# Side-chain substitutions in a minibinder against YbeY

The site on the bacterial endoribonuclease YbeY poses a problem of mixed chemistry. Aromatic and aliphatic side chains from a sheet and an adjoining helix offer surface to bury, but they lie among polar and charged groups that are costly to strip of water. A binder must cover the former while accommodating the latter.

Target sequence: MGSRSRGNQIAVASAGVRVPLGAKLLRQIVEAVLEKERKSGAMVNLTFLSAGRMRSLHRRAFGRSSLTDVIAFSLAHGGTVVGDIYICPQVARKNAKELGVRFREEIVRLVVHGTLHVLGYDHPEGEARQRSPMWLRQERYVRSLAS

Starting binder, 79 residues: MLTKKERIKKIIELIERLYLMAKIRKAILEIFAEMIEDAKTKKEKEDLKEQFNNRLNHYKEDKKKIEELKKELKEVIGE

Predicted starting complex, target first:
């Protein structure tokens, strides 16, 4: 029985990239965050992109040239949360090495991060980011879901 | 208590916002079309098509809302 049985719909896709978690577990992670945040009826699209595709998305949709690890937003529609989360595993692998964590954990972190953004959480840029309520919430999920 | 002038401004701002959203969705749809074309497995292609169709439906609804707001704007102007 998939996570869709709770009124949330979570679609996962990848395009020619290796992801260290299966689609079922990825859906379960998103659903767990949505449920804990008391959200139902949401639609979340989670897509893993190559670095080239991520740059293309960032530029074509948002006019920005930089490569990033995650792009997440909600294009709300008729009162329903419709979230898009795009993750670049190549950047996530680099982050994991720099942070000294497993690649799998970093992917979980980015999925949780993106889901919280879809739900309307935000954080300041720079050093204050890691003291934000969103970041603290994110890390509690990561500890629970990446173990 | 919005004046007629304020109502017109608000409708125009909403239309502008929806055009921006539609532009973003269109760019995303184009990228998905490219990824679907490049997909190497049936499962990957099917997953990408599902996400494409979901986004296409939202794009169509946004375009419909723009047309509704344009009609509302014309009505407010004619009051």
């Amino acid at each position: 029985m998939g996570s869709r049985s709770r009124g949330n719909q979570i679609a996962v896709a990848s395009a020619g990239v290796r992801v260290p978690l299966g689609a079922k577990l990825l859906r379960q992670i998103v659903e767990a965050v949505l449920e804990k945040e008391r959200k139902s009826g949401a639609m979340v699209n989670l897509t893993f992109l190559s670095a080239g595709r991520m740059r293309s998305l960032h530029r074509r949709a948002f006019g920005r040239s930089s490569l990033t690890d995650v792009i997440a937003f909600s294009l709300a529609h008729g009162g329903t949360v419709v979230g898009d989360i795009y993750i670049c595993p190549q950047v996530a692998r680099k982050n994991a090495k720099e942070l000294g964590v497993r690649f799998r954990e970093e992917i979980v972190r980015l999925v949780v991060h993106g889901t919280l953004h879809v739900l309307g959480y935000d954080h300041p840029e720079g050093e204050a980011r890691q003291r934000s309520p969103m970041w603290l919430r994110q890390e509690r999920y990561v500890r629970s879901l990446a173990s | 208590m919005l004046t007629k002038k304020e109502r017109i401004k608000k409708i125009i701002e909403l239309i502008e916002r929806l055009y921006l959203m539609a532009k973003i969705r269109k760019a995303i749809l184009e990228i998905f079309a490219e990824m679907i074309e490049d997909a190497k497995t049936k499962k990957e292609k099917e997953d990408l098509k599902e996400q494409f169709n979901n986004r296409l439906n939202h794009y169509k609804e946004d375009k419909k809302k723009i047309e509704e707001l344009k009609k509302e704007l014309k009505e407010v102007i004619g009051e």

Helix 1 of the starting binder runs across target L57, F62, F73 and L75 and forms salt bridges with target R53 and R60. Helix 2 meets the sheet around target N45 and D84. Each step makes one or two substitutions in the reference, the best design so far. All structures and effects on binding are computed predictions, not measurements.

## 1. Q51→A

If Q51→A is engineered into helix 2, the target is predicted to find the binder an essentially unchanged partner. Glutamine lies against target A11 and A13 and hydrogen-bonds to T47, whereas alanine only grazes A13. Binder R55 also loses its salt bridge to target D84, so these interactions appear dispensable. The reference keeps Q51.

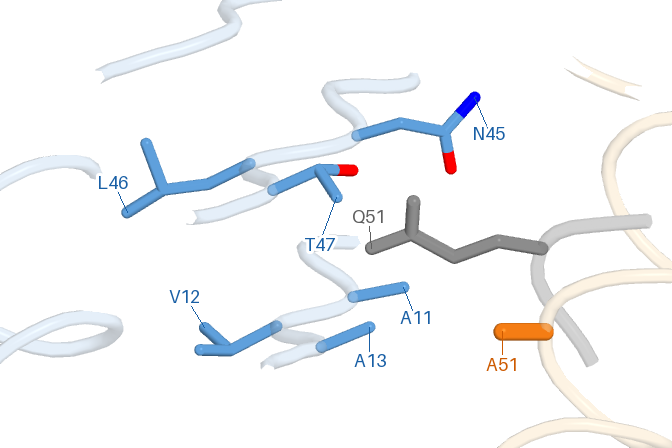
Q51→A near target A11, A13 and T47, with the old side chain gray, the new one orange and target residues blue. These views use one predicted model apiece and draw its polar contacts as dashes; the text goes by what most predictions agree on, which may be fewer bonds.

## 2. D47→E

If D47→E is introduced, the predicted verdict for binding is no real change. Neither acid makes a lasting target contact from this helix 2 position, so the extra methylene probably has nothing to offer. The reference stands.

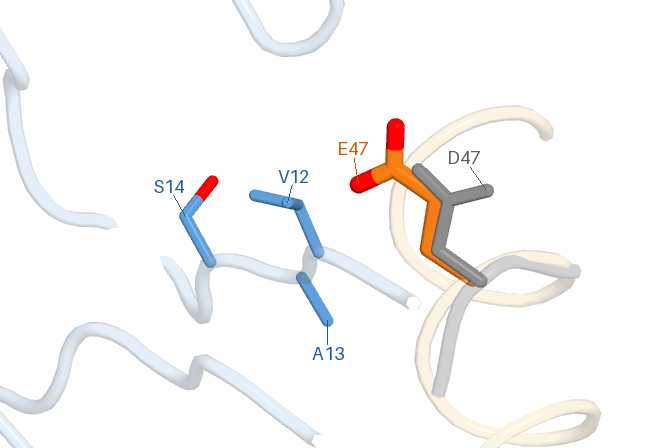
D47→E with target V12, A13 and S14.

## 3. N54→Y

Here N54→Y keeps modelled binding about steady. On helix 2, asparagine only brushes target N45, while tyrosine rests against target M43. The added ring contact brings no evident benefit and is not retained.

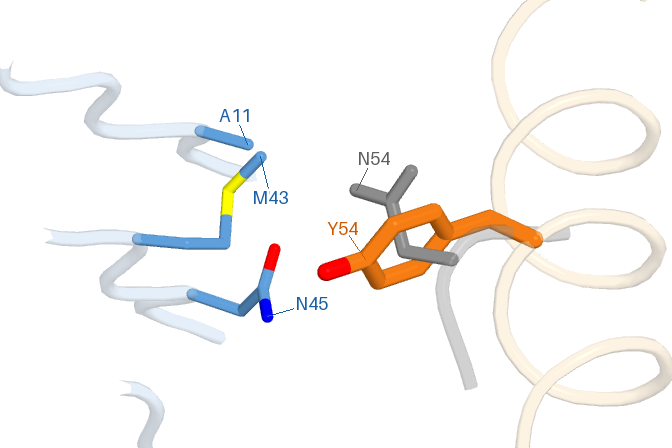
N54→Y with target A11, M43 and N45.

## 4. L18→A and R55→L

With L18→A and R55→L in place, the target is predicted to be engaged better than by the reference. Position 18 on helix 1 has no stable contact in either form. On helix 2, leucine gives up arginine's salt bridge to target D84 and hydrogen bond to Y86, and only skims the sheet. Meanwhile, binder L48 reaches target A15, and binder Q51 gains a backbone hydrogen bond with target N45. Removing a long charged side chain may let the helix settle, although neither substitution is tested alone. Both are carried forward.

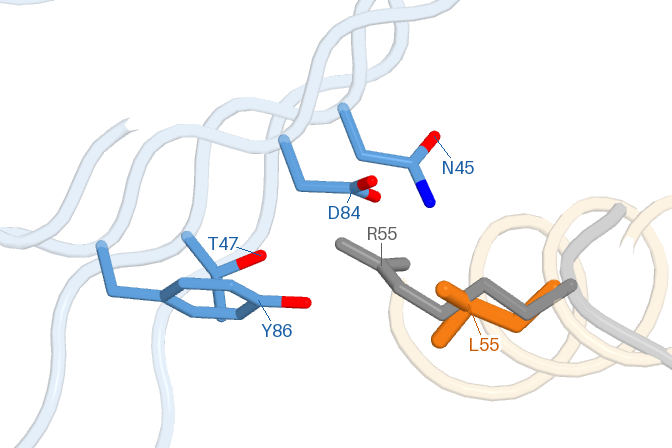
R55→L with target N45, D84 and Y86.

## 5. K43→M and L55→V

If K43→M and L55→V are built into helix 2, the target is expected to find the binder a looser partner. Position 43 makes no steady contact, and valine, like leucine, only skims target N45, D84 and Y86. The losses lie elsewhere: binder D47 and L48 leave target A13, and binder E30 loses its salt bridge to target R60. The local contacts do not reveal which substitution is responsible, and both are dropped.

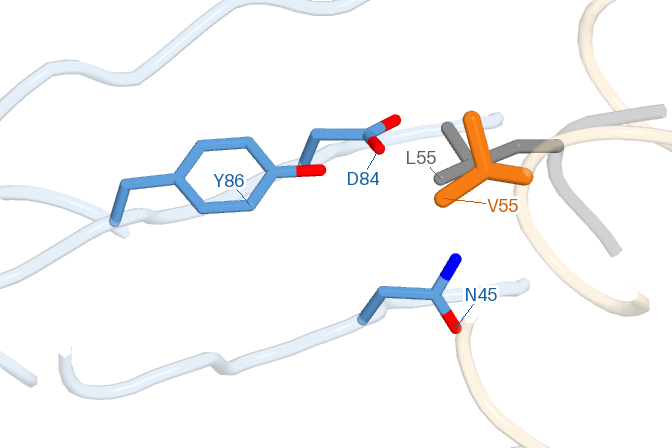
L55→V with target N45, D84 and Y86.

## 6. E61→K

If E61→K is introduced, the computed verdict is little change in binding. The helix 2 glutamate touches target H77, while lysine finds no regular partner. Neither that contact nor the sign of the charge seems important, and the reference keeps E61.

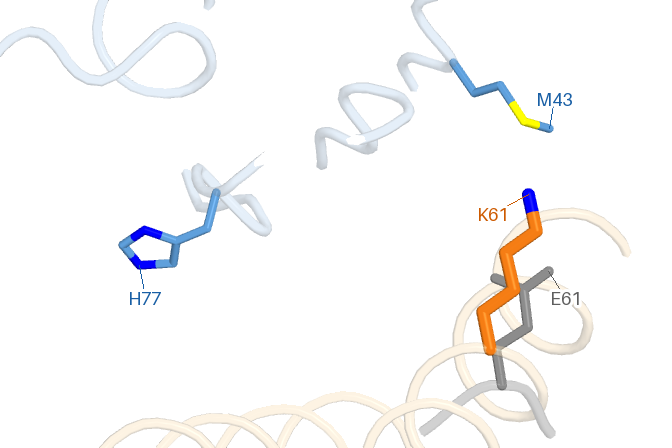
E61→K with target M43 and H77.

## 7. H58→Q

Here H58→Q raises predicted binding. Histidine on helix 2 leans on target M43 and V82; glutamine instead hydrogen-bonds to target N45, and the binder shifts its position. On helix 1, L14 now meets target H77, and R17 reaches target F73 and bonds to the backbone of S74, while binder A27, I28 and I31 each give up some contact. The gain may come from pairing two amides, from the new seating, or from both. Q58 enters the reference.

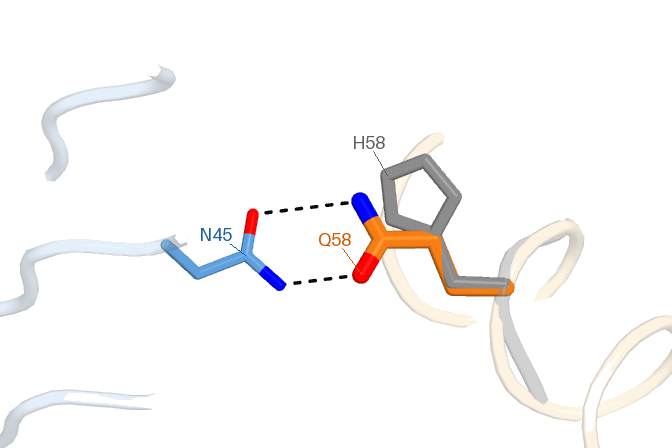
H58→Q with target N45, the old binder superimposed on the new pose.

## 8. I28→V and Q58→Y

With I28→V and Q58→Y in place, the modelled target is engaged worse than by the reference. Valine on helix 1 retains target L57 and Y86 but no longer reaches L49. Tyrosine lies against target M43 and N45 without glutamine's hydrogen bond. Losing that bond is a plausible cause, but the two effects cannot be separated. Neither substitution is kept.

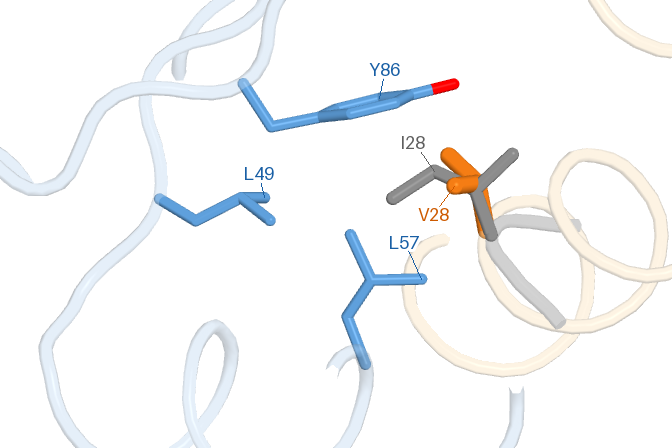
I28→V with target L49, L57 and Y86.

## 9. I28→A and K65→L

If I28→A and K65→L are engineered into this binder, the target is predicted to find it a tighter partner. Alanine leaves target L49 and L57 and touches only Y86, while leucine on helix 2 takes over lysine's contact with target H77. Binder R25 lies closer against target D84, although binder I24 leaves target Y86 and binder L69 and E72 leave H77. A small residue at 28 may ease the fit, or an uncharged one at 65 may better suit the histidine ring. The pair joins the reference, with the credit unresolved.

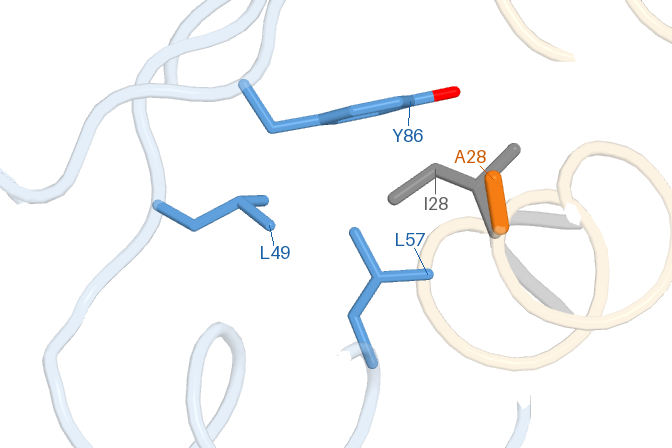
I28→A with target L49, L57 and Y86.

## 10. R17→K and A18→L

If R17→K and A18→L are introduced, the predicted verdict for binding is impairment. Both helix 1 positions still touch target L75, but lysine loses arginine's contact with target F73 and its hydrogen bond to the S74 backbone. The flat, far-reaching guanidinium group probably serves both roles better than an amine, though added bulk at 18 may contribute. The reference is unchanged.

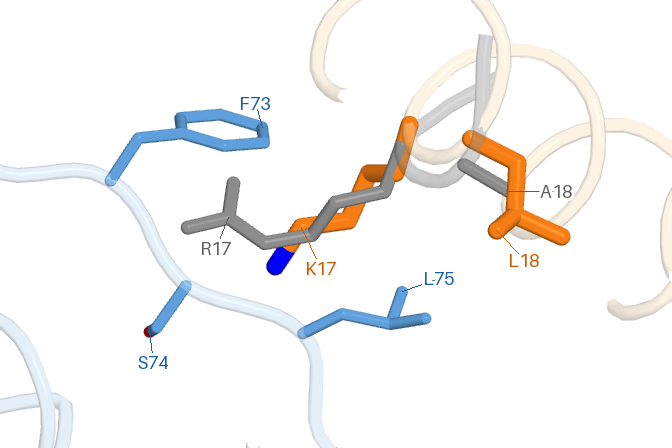
R17→K and A18→L with target F73, S74 and L75.

## 11. I24→W and R25→N

Here I24→W and R25→N, both on helix 1, lower predicted binding sharply. Tryptophan keeps isoleucine's contacts with target A61, F62 and F73 and adds L57, I71 and Y86. Asparagine forfeits the salt bridge to target D84. Binder A28 also leaves target Y86, and binder Q58 loses its bond to target N45. The large ring may disturb its neighbours' fit despite touching more surface, or the weaker link to D84 may be responsible. Both substitutions are discarded.

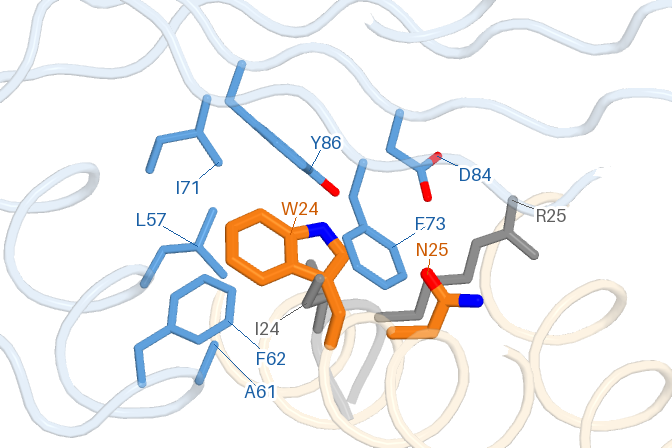
I24→W and R25→N with target A61, F62, F73, D84 and Y86.

## 12. Q51→M

With Q51→M in place, the target is expected to be engaged about as well as by the reference. Glutamine touches target A13, and methionine extends this to A11, V12 and N45, with mixed gains and losses elsewhere. Together with step 1, this suggests a permissive position. Q51 stays.

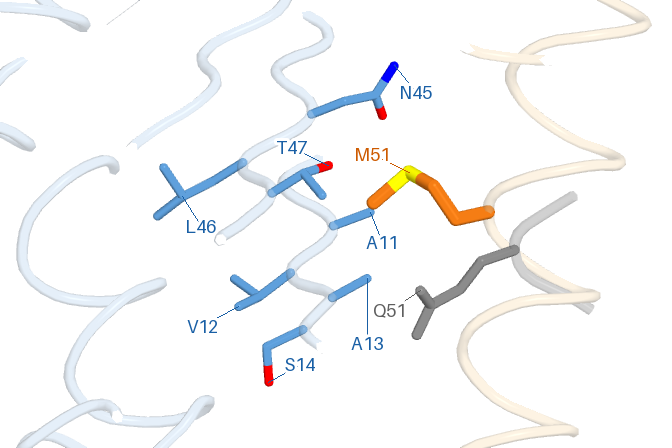
Q51→M with target A11, V12, A13 and N45.

## 13. R17→Y and I24→V

If R17→Y and I24→V are built into helix 1, the target is predicted to find the binder a much looser partner. Tyrosine preserves the hydrogen bond to the target S74 backbone and the contact with L75 but, like lysine, misses F73. Valine touches the same target residues as isoleucine with one carbon fewer, and binder M21 leaves target V82. Thinner coverage around target F73 may explain the decline, without singling out either substitution. Neither is retained.

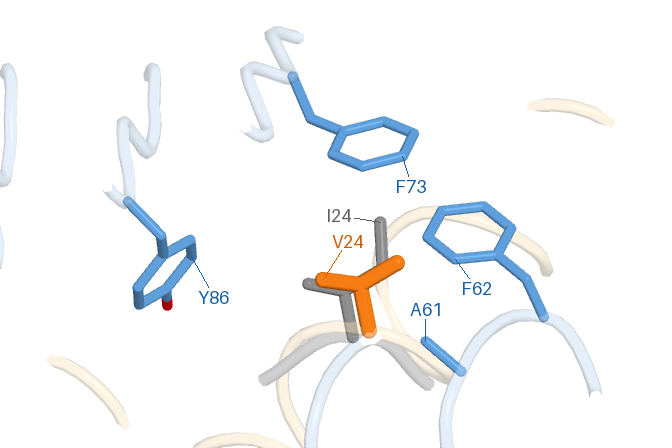
I24→V with target A61, F62, F73 and Y86.

## 14. I24→R and A28→E

If I24→R and A28→E are introduced, the computed verdict for binding is severe impairment. Arginine brings a charge to the nonpolar patch of target A61, F62 and F73. Glutamate hydrogen-bonds to target Y86 but sits close to the like-charged D84. The binder moves, and its R17 loses hold of target F73, S74 and L75. Charge burial and repulsion are both likely costs, and the reference stands.

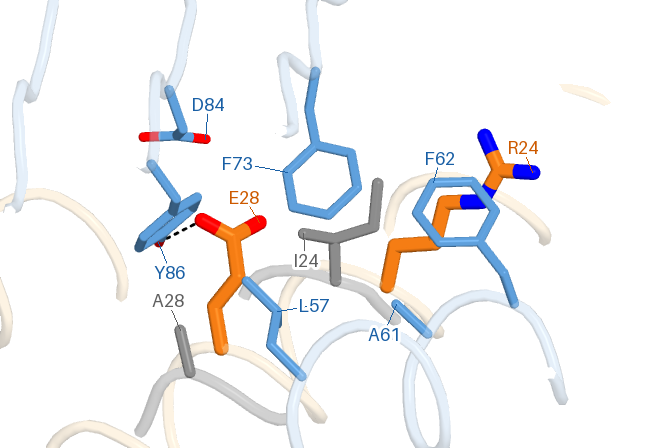
I24→R and A28→E with target F62, F73, D84 and Y86.

## 15. R25→H

Here R25→H raises modelled binding. Histidine replaces the salt bridge to target D84 with a hydrogen bond. On helix 2, Q51 and N54 both gain hydrogen bonds to target N45, as Q51 leaves target A13. A compact partner that still reaches the aspartate may allow a better fit along the polar part of the sheet. H25 is carried forward.

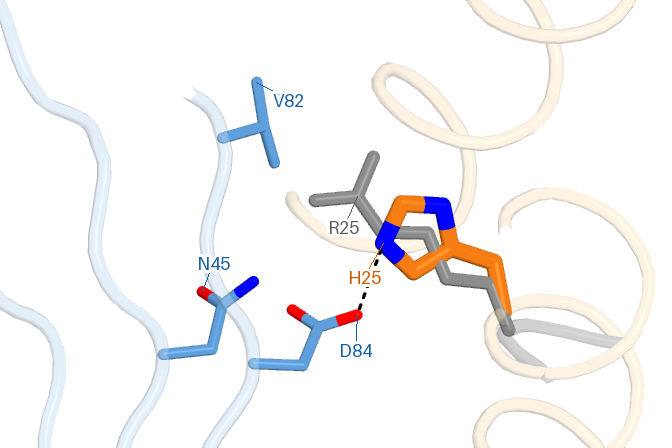
R25→H with target N45, V82 and D84.

## 16. F32→T

With F32→T in place, the target is predicted to be engaged far worse than by the reference. Phenylalanine spans from helix 1 to target A13 and T47, whereas threonine makes no stable contact. Distant contacts lapse too, including binder L14 with target H77 and binder A18 with target L75. The ring appears to steady the whole helix, and F32 stays.

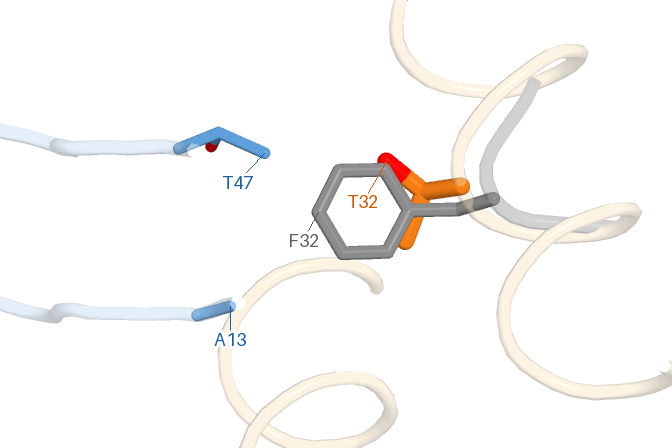
F32→T with target A13 and T47.

## 17. L20→V

If L20→V is engineered into helix 1, the target is expected to find the binder much the same partner. Leucine touches target F62 and F73, and valine only F73. The loss may be tolerated because binder I24 also covers F62. The reference keeps L20.

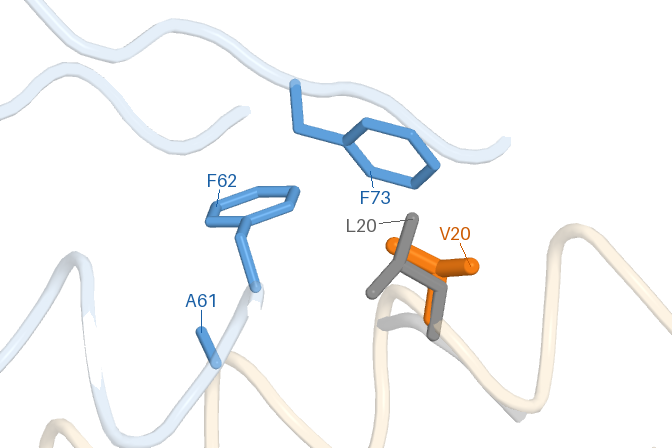
L20→V with target A61, F62 and F73.

## 18. M21→F

If M21→F is introduced, the modelled verdict for binding is impairment. Methionine on helix 1 fits against target F73, S74, L75 and V82. Phenylalanine keeps these partners and adds target D84. A rigid ring may follow this surface less well than a flexible chain, or may crowd the carboxylate. M21 is retained.

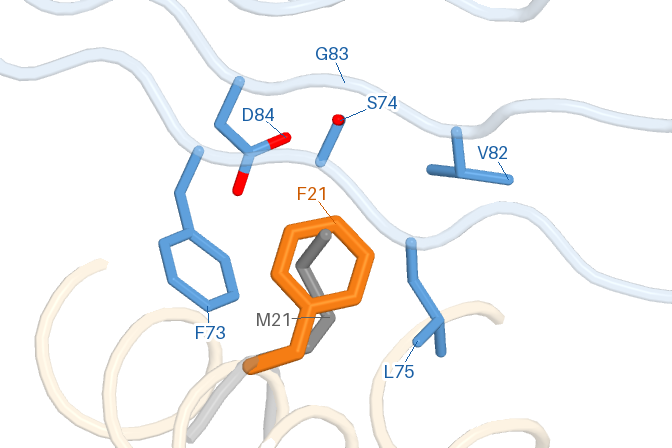
M21→F with target F73, L75, V82 and D84.

## 19. M35→D

Here M35→D lowers predicted binding greatly. Methionine on helix 1 lies against target A15 and R53. Aspartate forms a salt bridge with R53 but abandons A15, and binder F32 comes away from target A13 and T47. The new charge pair apparently cannot replace this nonpolar packing, and the substitution is rejected.

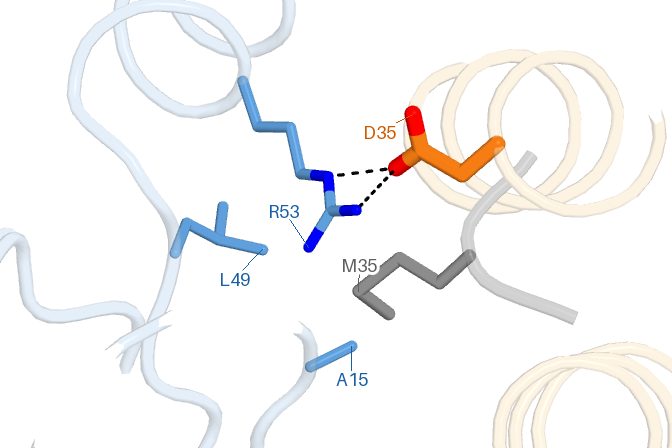
M35→D with target A15, L49 and R53.

## The final design and the target's preferences

The best design is the reference from step 15, carrying L18→A, R25→H, I28→A, R55→L, H58→Q and K65→L. It is predicted to bind far better than the start, and its interface is modelled with confidence.

Final sequence: MLTKKERIKKIIELIERAYLMAKIHKAALEIFAEMIEDAKTKKEKEDLKEQFNNLLNQYKEDKKLIEELKKELKEVIGE

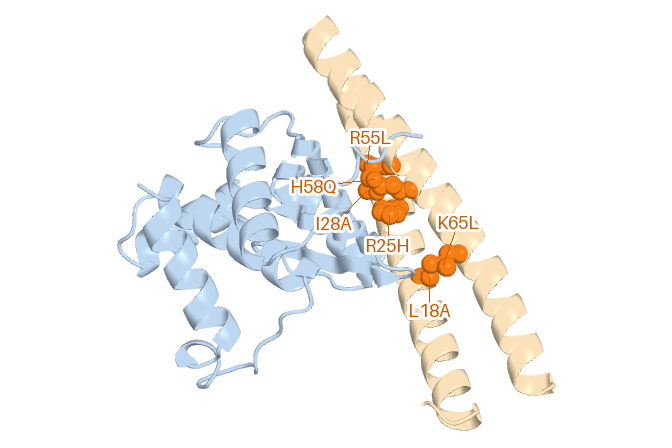
The final complex, with the target pale blue, the binder pale orange and side chains that differ from the start as orange spheres.

The predictions favor a closely fitted nonpolar face on binder helix 1. Single substitutions support flexible M21 against target F73 and L75, aromatic F32 over target A13 and T47, and M35 beside target A15 and R53. Paired substitutions point less directly to isoleucine at 24, alanine at 28, and arginine at 17, which reaches both target F73 and the S74 backbone. Binder E30, E34 and D38 pair with target R60 and R53, although their contribution is untested.

Over the polar part of the sheet, the predictions favor medium-sized hydrogen-bonding side chains: H25 for target D84 and Q58 for target N45. Leucines at binder positions 55 and 65 accompany gains, but only in paired steps. Positions 20, 47, 51, 54 and 61 tolerate the alternatives tried.

The predictions disfavor short polar replacements at binder positions 32 and 35 and phenylalanine at 21. On paired evidence, they also disfavor a larger, smaller or charged residue at 24 and an acid at 28, next to target D84. On this surface, an extra contact or salt bridge is not expected to help if it disturbs the surrounding fit.